User: The target is a GGDEF domain-containing protein from Betaproteobacteria.

Target sequence: MSQALAQSERSGQYGAVIYLDLDNFKPLNDQHGHLAGDMLLQAVARRLEHCIREQDTVARLGGDEFVVLLVNVAENLENATILATQVAERILRDLSKRYVLILEEHGKASHQVEHFCSASLGMTLFPPCELDGEMILQRADHAMYQAKSGGRNQLRIADVGS

Starting nanobody, numbered sequentially along its chain: EVQLVESGGGLVQAGGSLGLSCSASGLTSDLLLMGWYRQAPGKQREFVARILLGGRIKYADTVKGRFTISRDNAKNTVYLQMNSLKPEDTAVYYCSSTTWGGEEYWGQGTLVTVSS

Predicted complex (target, then binder):
């Protein structure tokens, strides 16, 4: 079992996983190259870190995908959903703000590129005793695909009551 | 902690094929993904492919259709099958892993040389 999931179990509180995919990443790479793309992904990671608490984590999945793990959110599902949703909505807002990328040539700043993108987010809550990280990830991933299919730039929360 | 050990690098002719493998050991229950990056001389390290705990795969555009990543969960091993190799694929290939906590681990790299 993951150390992060074990931490949620020990606290007796619900956690949440947010799976996100940037909605407009490929055009930046195509127009300005992989260096600009990497700079954008670093900026995204920094913004994500500012949206979460010290105990929460961000994992970059390669390419334009990230996973955010929220631990110790709340003791019951209803409150955990409310609080985790607030975090996810802050992420949506902050990731959609303007990016200014400074592309350097031979170690000197040569020009600036402005970029706007949004993100498609899928989120699932998990109880304090949940041990199946693969299932948690799959539920968040599926919800993220629903956000993409639903028009992007939005959050979908996995249906735990089916 | 996670340790990663790559194998399978070597010299191959253009158009040929080569398979890489990477074994993970240590605290592998924290692994969220395993993947491959590469670094050609004088260039920055670039993403090649990755596979998530749930099996979802992503490839860099430059290798789609030629490379295949797969995973053996019982052995904590990831594989990269490289077909239709080009001289531009010459690089040191690094195995990588990322944990749920966001920690990144890297192998020592294995050299792949594609001759014309």
């Amino acid at each position: 079992m993951s150390q992060a999931l074990a931490q949620s179990e020990r606290s007796g509180q619900y956690g949440a996983v947010i799976y996100l995919d940037l909605d407009n990443f490929k055009p930046l790479n195509d127009q300005h190259g992989h260096l600009a793309g990497d700079m954008l992904l670093q900026a995204v990671a920094r913004r994500l870190e500012h949206c979460i608490r010290e105990q929460d984590t961000v994992a970059r999945l390669g390419g334009d995908e990230f996973v955010v793990l929220l631990v110790n959110v709340a003791e019951n599902l209803e409150n955990a959903t409310i609080l985790a949703t607030q975090v996810a909505e802050r992420i949506l807002r902050d990731l959609s703000k303007r990016y200014v990328l400074i592309l350097e040539e031979h170690g000197k700043a040569s020009h600036q590129v402005e970029h706007f993108c949004s993100a498609s987010l899928g989120m699932t809550l998990f109880p304090p005793c949940e041990l199946d990280g693969e299932m948690i990830l799959q539920r968040a991933d599926h919800a993220m695909y629903q956000a993409k299919s639903g028009g992007r730039n939005q959050l979908r929360i996995a249906d735990v009551g089916s | 902690e996670v340790q990663l050990v790559e194998s399978g690098g070597g010299l191959v002719q253009a158009g040929g094929s080569l398979g890489l493998s990477c074994s993970a050991s240590g605290l592998t229950s924290d692994l969220l993904l395993m993947g491959w990056y590469r670094q050609a001389p004088g260039k920055q390290r670039e993403f090649v492919a990755r596979i998530l705990l749930g099996g979802r795969i992503k490839y860099a555009d430059t290798v789609k259709g030629r490379f295949t990543i797969s995973r053996d969960n019982a052995k904590n091993t990831v594989y990269l099958q490289m077909n239709s190799l080009k001289p531009e694929d010459t690089a040191v290939y690094y195995c990588s892993s990322t944990t749920w906590g966001g920690e990144e681990y890297w192998g020592q790299g294995t050299l792949v040389t594609v001759s014309s």

Model: All structures here are computer-generated, and every effect on binding is a prediction from them rather than a measurement.

User: The nanobody's G101, in CDR3, only grazes the target's T57. What does G101P do?

Model: It is predicted to weaken binding greatly, and the model finds no reliable placement for the variant. Proline restricts the backbone, so the loop may need glycine's flexibility here.

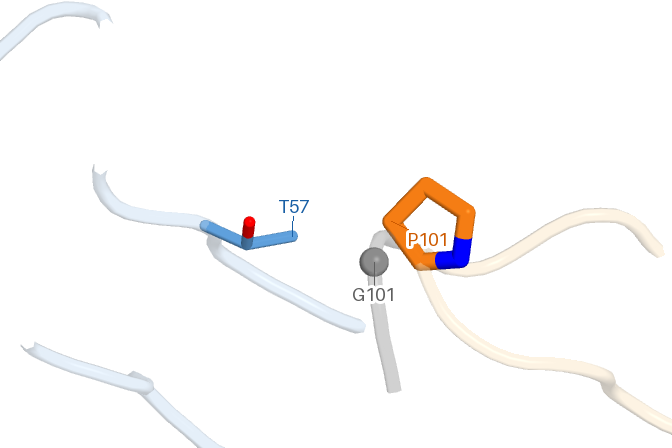
G101P beside the target's T57, with the old side chain gray, the new one orange and target residues blue. Here and below, any dashes link polar atoms that lie close in one sampled model; the text goes by what most predictions agree on, which may be fewer bonds.

User: S29, in CDR1, lightly brushes the target's M1 and S2. What about S29G?

Model: This variant is far less likely to bind, by the model, and its position is uncertain. Such faint contacts hardly explain that, though glycine might loosen CDR1.

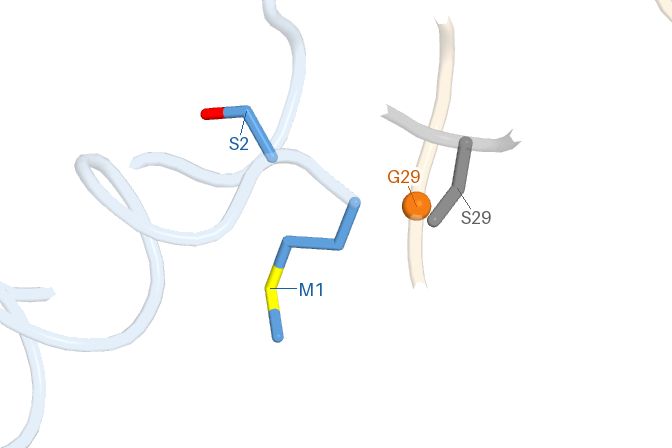
S29G with the target's M1 and S2.

User: In CDR3, W100 rests against the target's S2, V17, V67, G133 and L137, and its backbone hydrogen-bonds to T57. How does W100F fare?

Model: Predicted binding weakens sharply, with no dependable complex. Phenylalanine is still aromatic, but probably too small to span this largely hydrophobic patch.

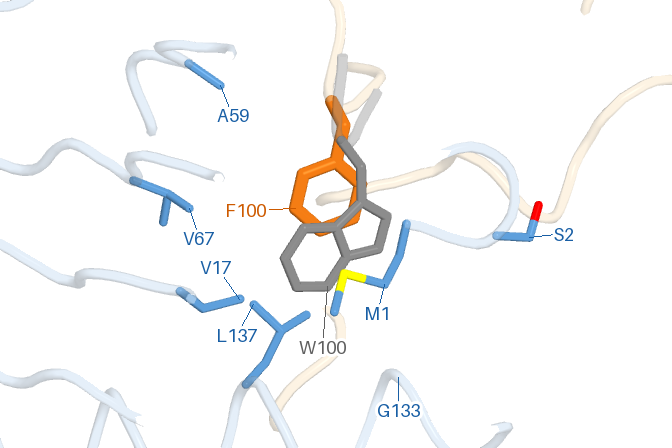
W100F among target residues including V17, V67, G133 and L137.

User: R56, in CDR2, hydrogen-bonds to the target's Y19, forms salt bridges with E65 and D141, and lies against D141. What happens with R56K?

Model: The mutation is predicted to strengthen binding, so it enters the baseline. K56 keeps the contact and salt bridge with D141, although the links to Y19 and E65 are absent in this structure. The contacts don't explain the gain; perhaps a slimmer positive group fits this acidic spot more easily.

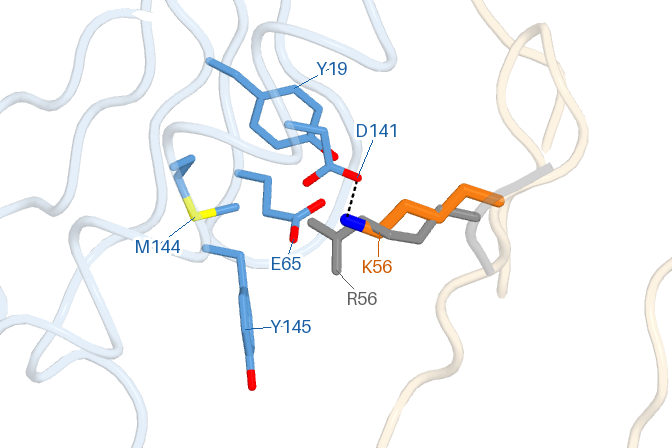
R56K near the target's Y19, E65 and D141.

User: L32, in CDR1, nestles against the target's L61 and L137. And L32H?

Model: By the model, it is much less likely to bind than the baseline, and no trustworthy arrangement emerges. A polar ring is probably a poor partner for two leucines.

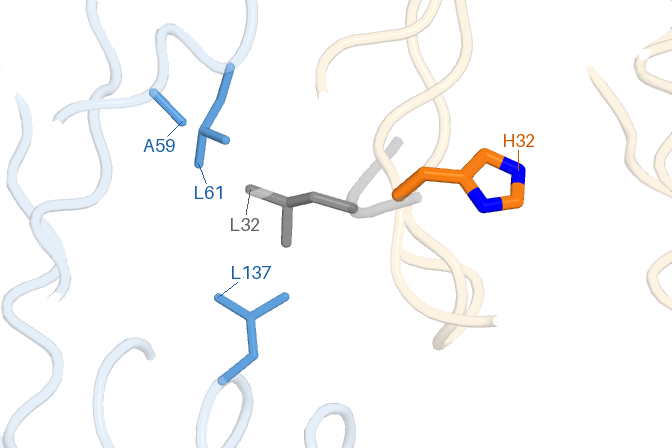
L32H laid onto the earlier design's pose, with the target's A59, L61 and L137.

User: What about S29R together with R50P? S29 skims the target's M1 and S2. R50, in CDR2, contacts the target's L61, hydrogen-bonds to its backbone and forms a salt bridge with E65.

Model: The pair is predicted to weaken binding severely, leaving the placement unresolved. Proline cannot reproduce arginine's salt bridge or side-chain hydrogen bond, which is a plausible cause, but the two mutations' effects cannot be separated.

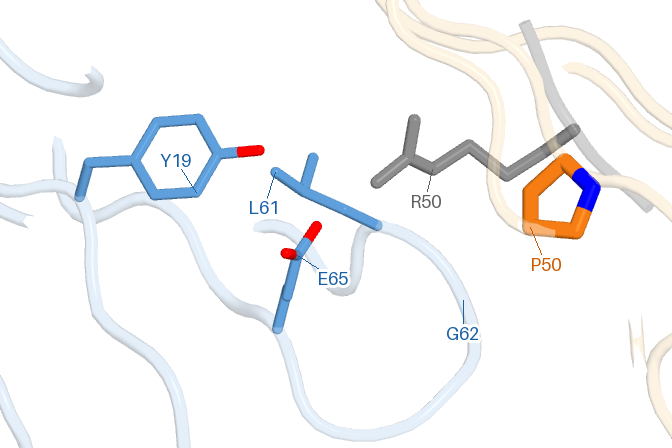
R50P laid onto the earlier design's pose, with the target's Y19, L61, G62 and E65.

User: G54, in CDR2, makes only marginal contact with the target's E134. What does G54L do?

Model: It makes the nanobody far less likely to bind, by the model, which cannot dock it with confidence. A branched, nonpolar side chain may sit badly among the polar groups nearby.

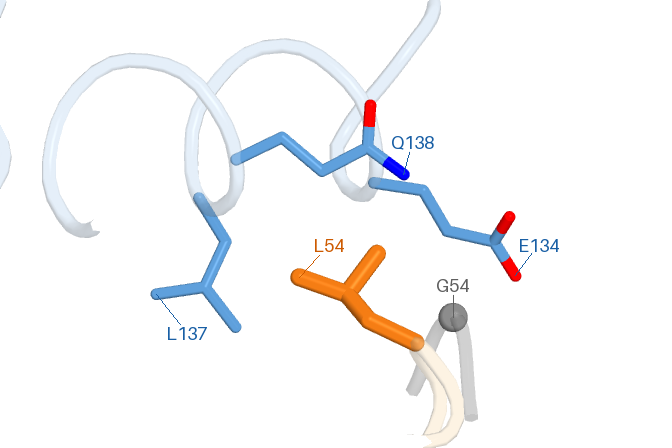
G54L near the target's E134, L137 and Q138.

User: And G54N, replacing that same glycine beside the target's E134?

Model: Predicted binding strengthens, and G54N joins R56K in the baseline. N54 lies against the target's L137 and Q138 and hydrogen-bonds to Q138 and D141, while the nanobody's K56 gains a hydrogen bond to the target's Y19. Asparagine is about leucine's size, so its amide probably makes the difference, by pairing with the polar face of this helix.

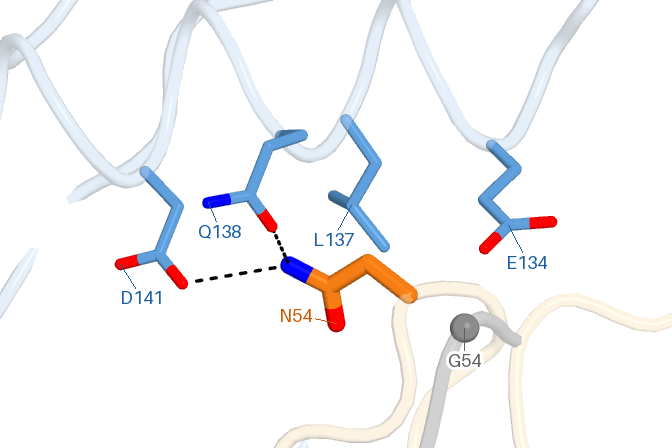
G54N with the target's E134, L137, Q138 and D141.

User: On this baseline, W100 contacts the target's V17, V67, G133 and L137, with its backbone bonded to T57. What does W100F do here?

Model: The variant is less likely to bind, by the model. F100 keeps the backbone hydrogen bond to T57 and the contact with G133, but loses V17, V67 and L137. That supports the idea that this patch needs tryptophan's larger ring system.

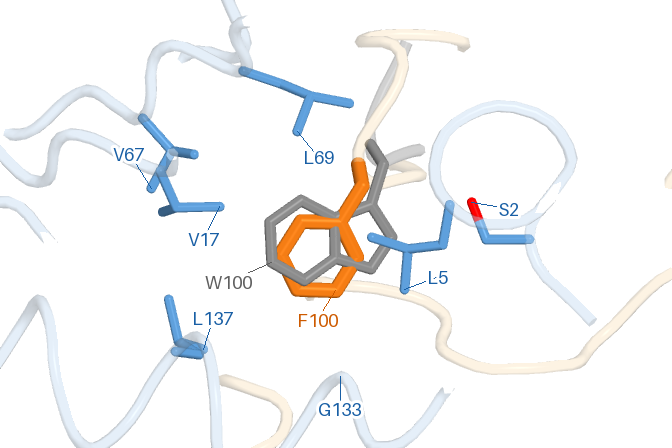
W100F among target residues including V17, V67, G133 and L137.

User: K56 now hydrogen-bonds to the target's Y19, rests on D141 and forms salt bridges with E65 and D141. How about K56Y?

Model: A large weakening of binding is predicted, and the variant has no convincing position. Arginine and lysine both offer a positive charge to these acids, whereas tyrosine is neutral and bulky, which probably accounts for the loss.

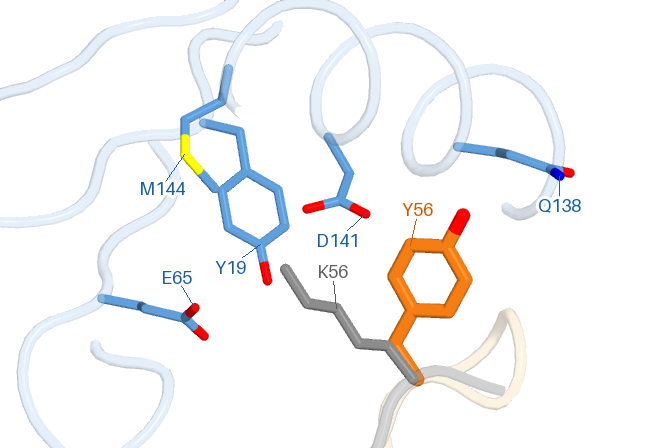
K56Y near the target's Y19, E65 and D141.

User: G102, in CDR3, just brushes the target's V58 and A59. What happens with G102E?

Model: By the model, this variant is much less likely to bind. E102 does settle against the target's T57, V58 and A59 and hydrogen-bonds to the backbone of V58, but it also comes close to the target's negatively charged E49. Elsewhere, the nanobody's N73 gains a hydrogen bond to the target's E134, and K56 loses its close fit against D141. Charge repulsion, or the loss of glycine's flexibility, may outweigh the added contacts.

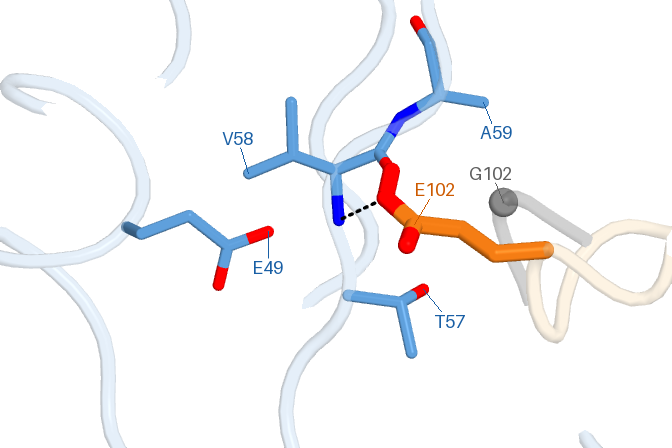
G102E with the target's E49, T57, V58 and A59.

User: N54 touches the target's L137 and Q138 and hydrogen-bonds to Q138 and D141. What does N54K do?

Model: It is predicted to weaken binding substantially. K54 gives up those partners for contact with the target's E134 and a backbone hydrogen bond to it. The nanobody's L52 and K56 both lose their links to the target's Y19, and its L53 loses contact with G133. Despite the acids nearby, this position seems to want a short amide rather than a long, charged side chain.

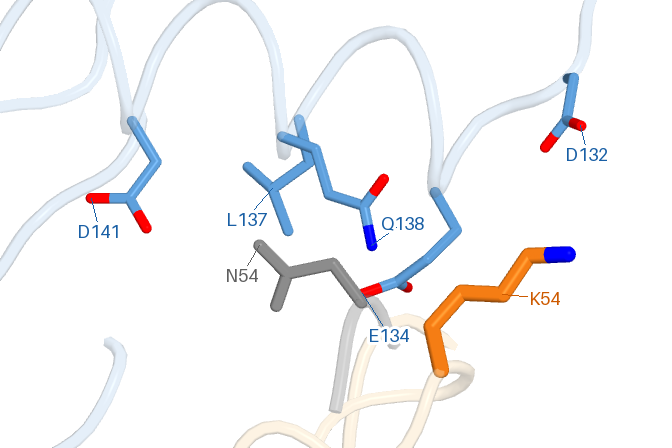
N54K near the target's E134, L137, Q138 and D141.

User: L33, in CDR1, leans on the target's L61, and L52, in CDR2, on the target's Y19, L61 and L137. How do L33M and L52V fare together?

Model: The double mutant is more likely to bind, by the model, and becomes the baseline. M33 and V52 both contact L61, though V52 no longer reaches Y19 or L137. The nanobody's T98 gains contact with the target's A59 and a hydrogen bond to the backbone of R60, while K56 loses its bond to Y19. Repacking around L61 may let CDR3 sit closer, but neither mutation can be credited alone.

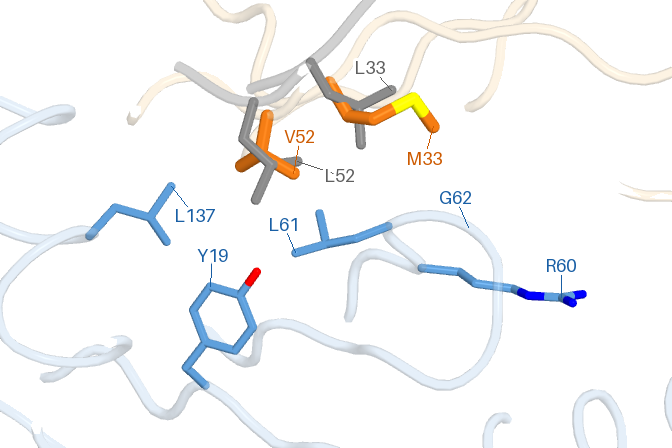
L52V and L33M with target residues including Y19, R60, L61 and L137.

User: G102 now grazes the target's T57, V58 and A59. What about G102P?

Model: Predicted binding becomes far weaker. P102 still skims T57 and V58, but over in CDR1, S29 loses its contact and hydrogen bond with the target's M1, and D30 loses its hydrogen bond to the target's S2. Proline may reshape CDR3 and shift the whole nanobody. Taken with G102E, this suggests that the position suits a small, flexible residue.

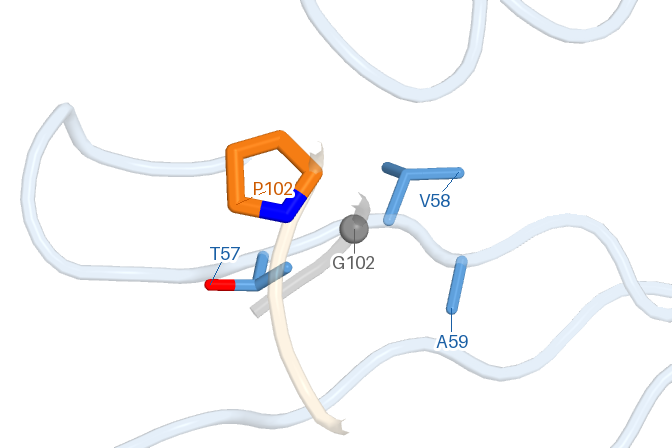
G102P beside the target's T57, V58 and A59.

User: T99, in CDR3, has only a faint contact with the target's A59. What does T99Y do?

Model: The mutation is predicted to weaken binding. Y99 makes no more contact with A59 than threonine does. Meanwhile, the nanobody's T98 loses its links to the target's A59 and R60, and N54 no longer rests against Q138. The large ring may disturb the loop while adding nothing to the interface.

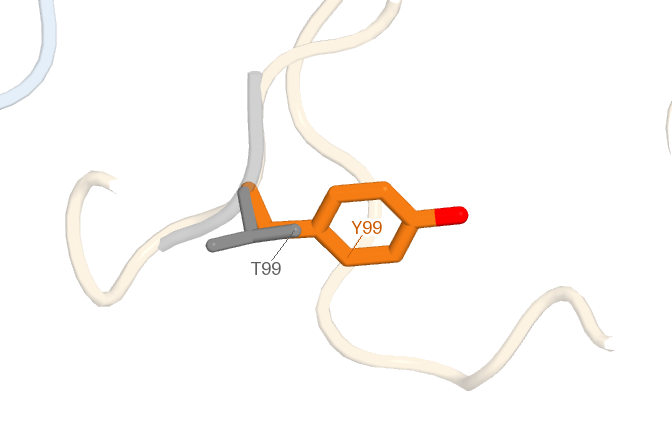
T99Y, with no target residue close enough to be drawn.

User: Which design comes out best overall?

Model: The baseline carrying L33M, L52V, G54N and R56K. By the model, it is far more likely to bind than the starting nanobody, and its interface is predicted with confidence.

Final sequence: EVQLVESGGGLVQAGGSLGLSCSASGLTSDLLMMGWYRQAPGKQREFVARIVLNGKIKYADTVKGRFTISRDNAKNTVYLQMNSLKPEDTAVYYCSSTTWGGEEYWGQGTLVTVSS

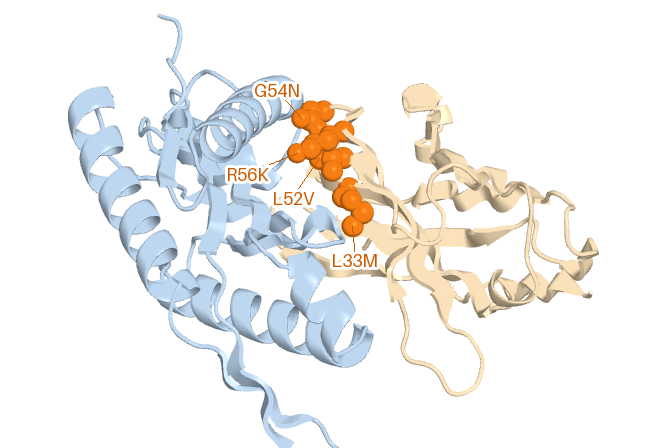
The whole final complex, with the target pale blue, the nanobody pale orange and side chains that differ from the start as orange spheres.

User: What does this target want from a binder?

Model: The predictions favor a hydrophobic center bordered by well-matched polar groups. The nanobody's W100 covers the target's L5, V17, V67, G133 and L137, and phenylalanine appears too small to replace it. Nonpolar side chains at nanobody positions 32, 33 and 52 surround the target's L61, with leucine favored over histidine at 32, and M33 and V52 favored as a pair.

At the border, the predictions favor positive charge facing the target's acids. The nanobody's R50 pairs with E65, its K56 with E65 and D141, and its K58 with D64 and E65, although R50 is never changed alone and K58 is untested. Lysine is preferred to arginine at 56, and position 54 suits asparagine, which hydrogen-bonds to the target's Q138 and D141.

The predictions also favor keeping the nanobody's S29, T99, G101 and G102, even where their contacts are light. They point away from proline at 101 or 102, a negative charge near the target's E49, tyrosine at 56 or 99, and leucine or lysine at 54.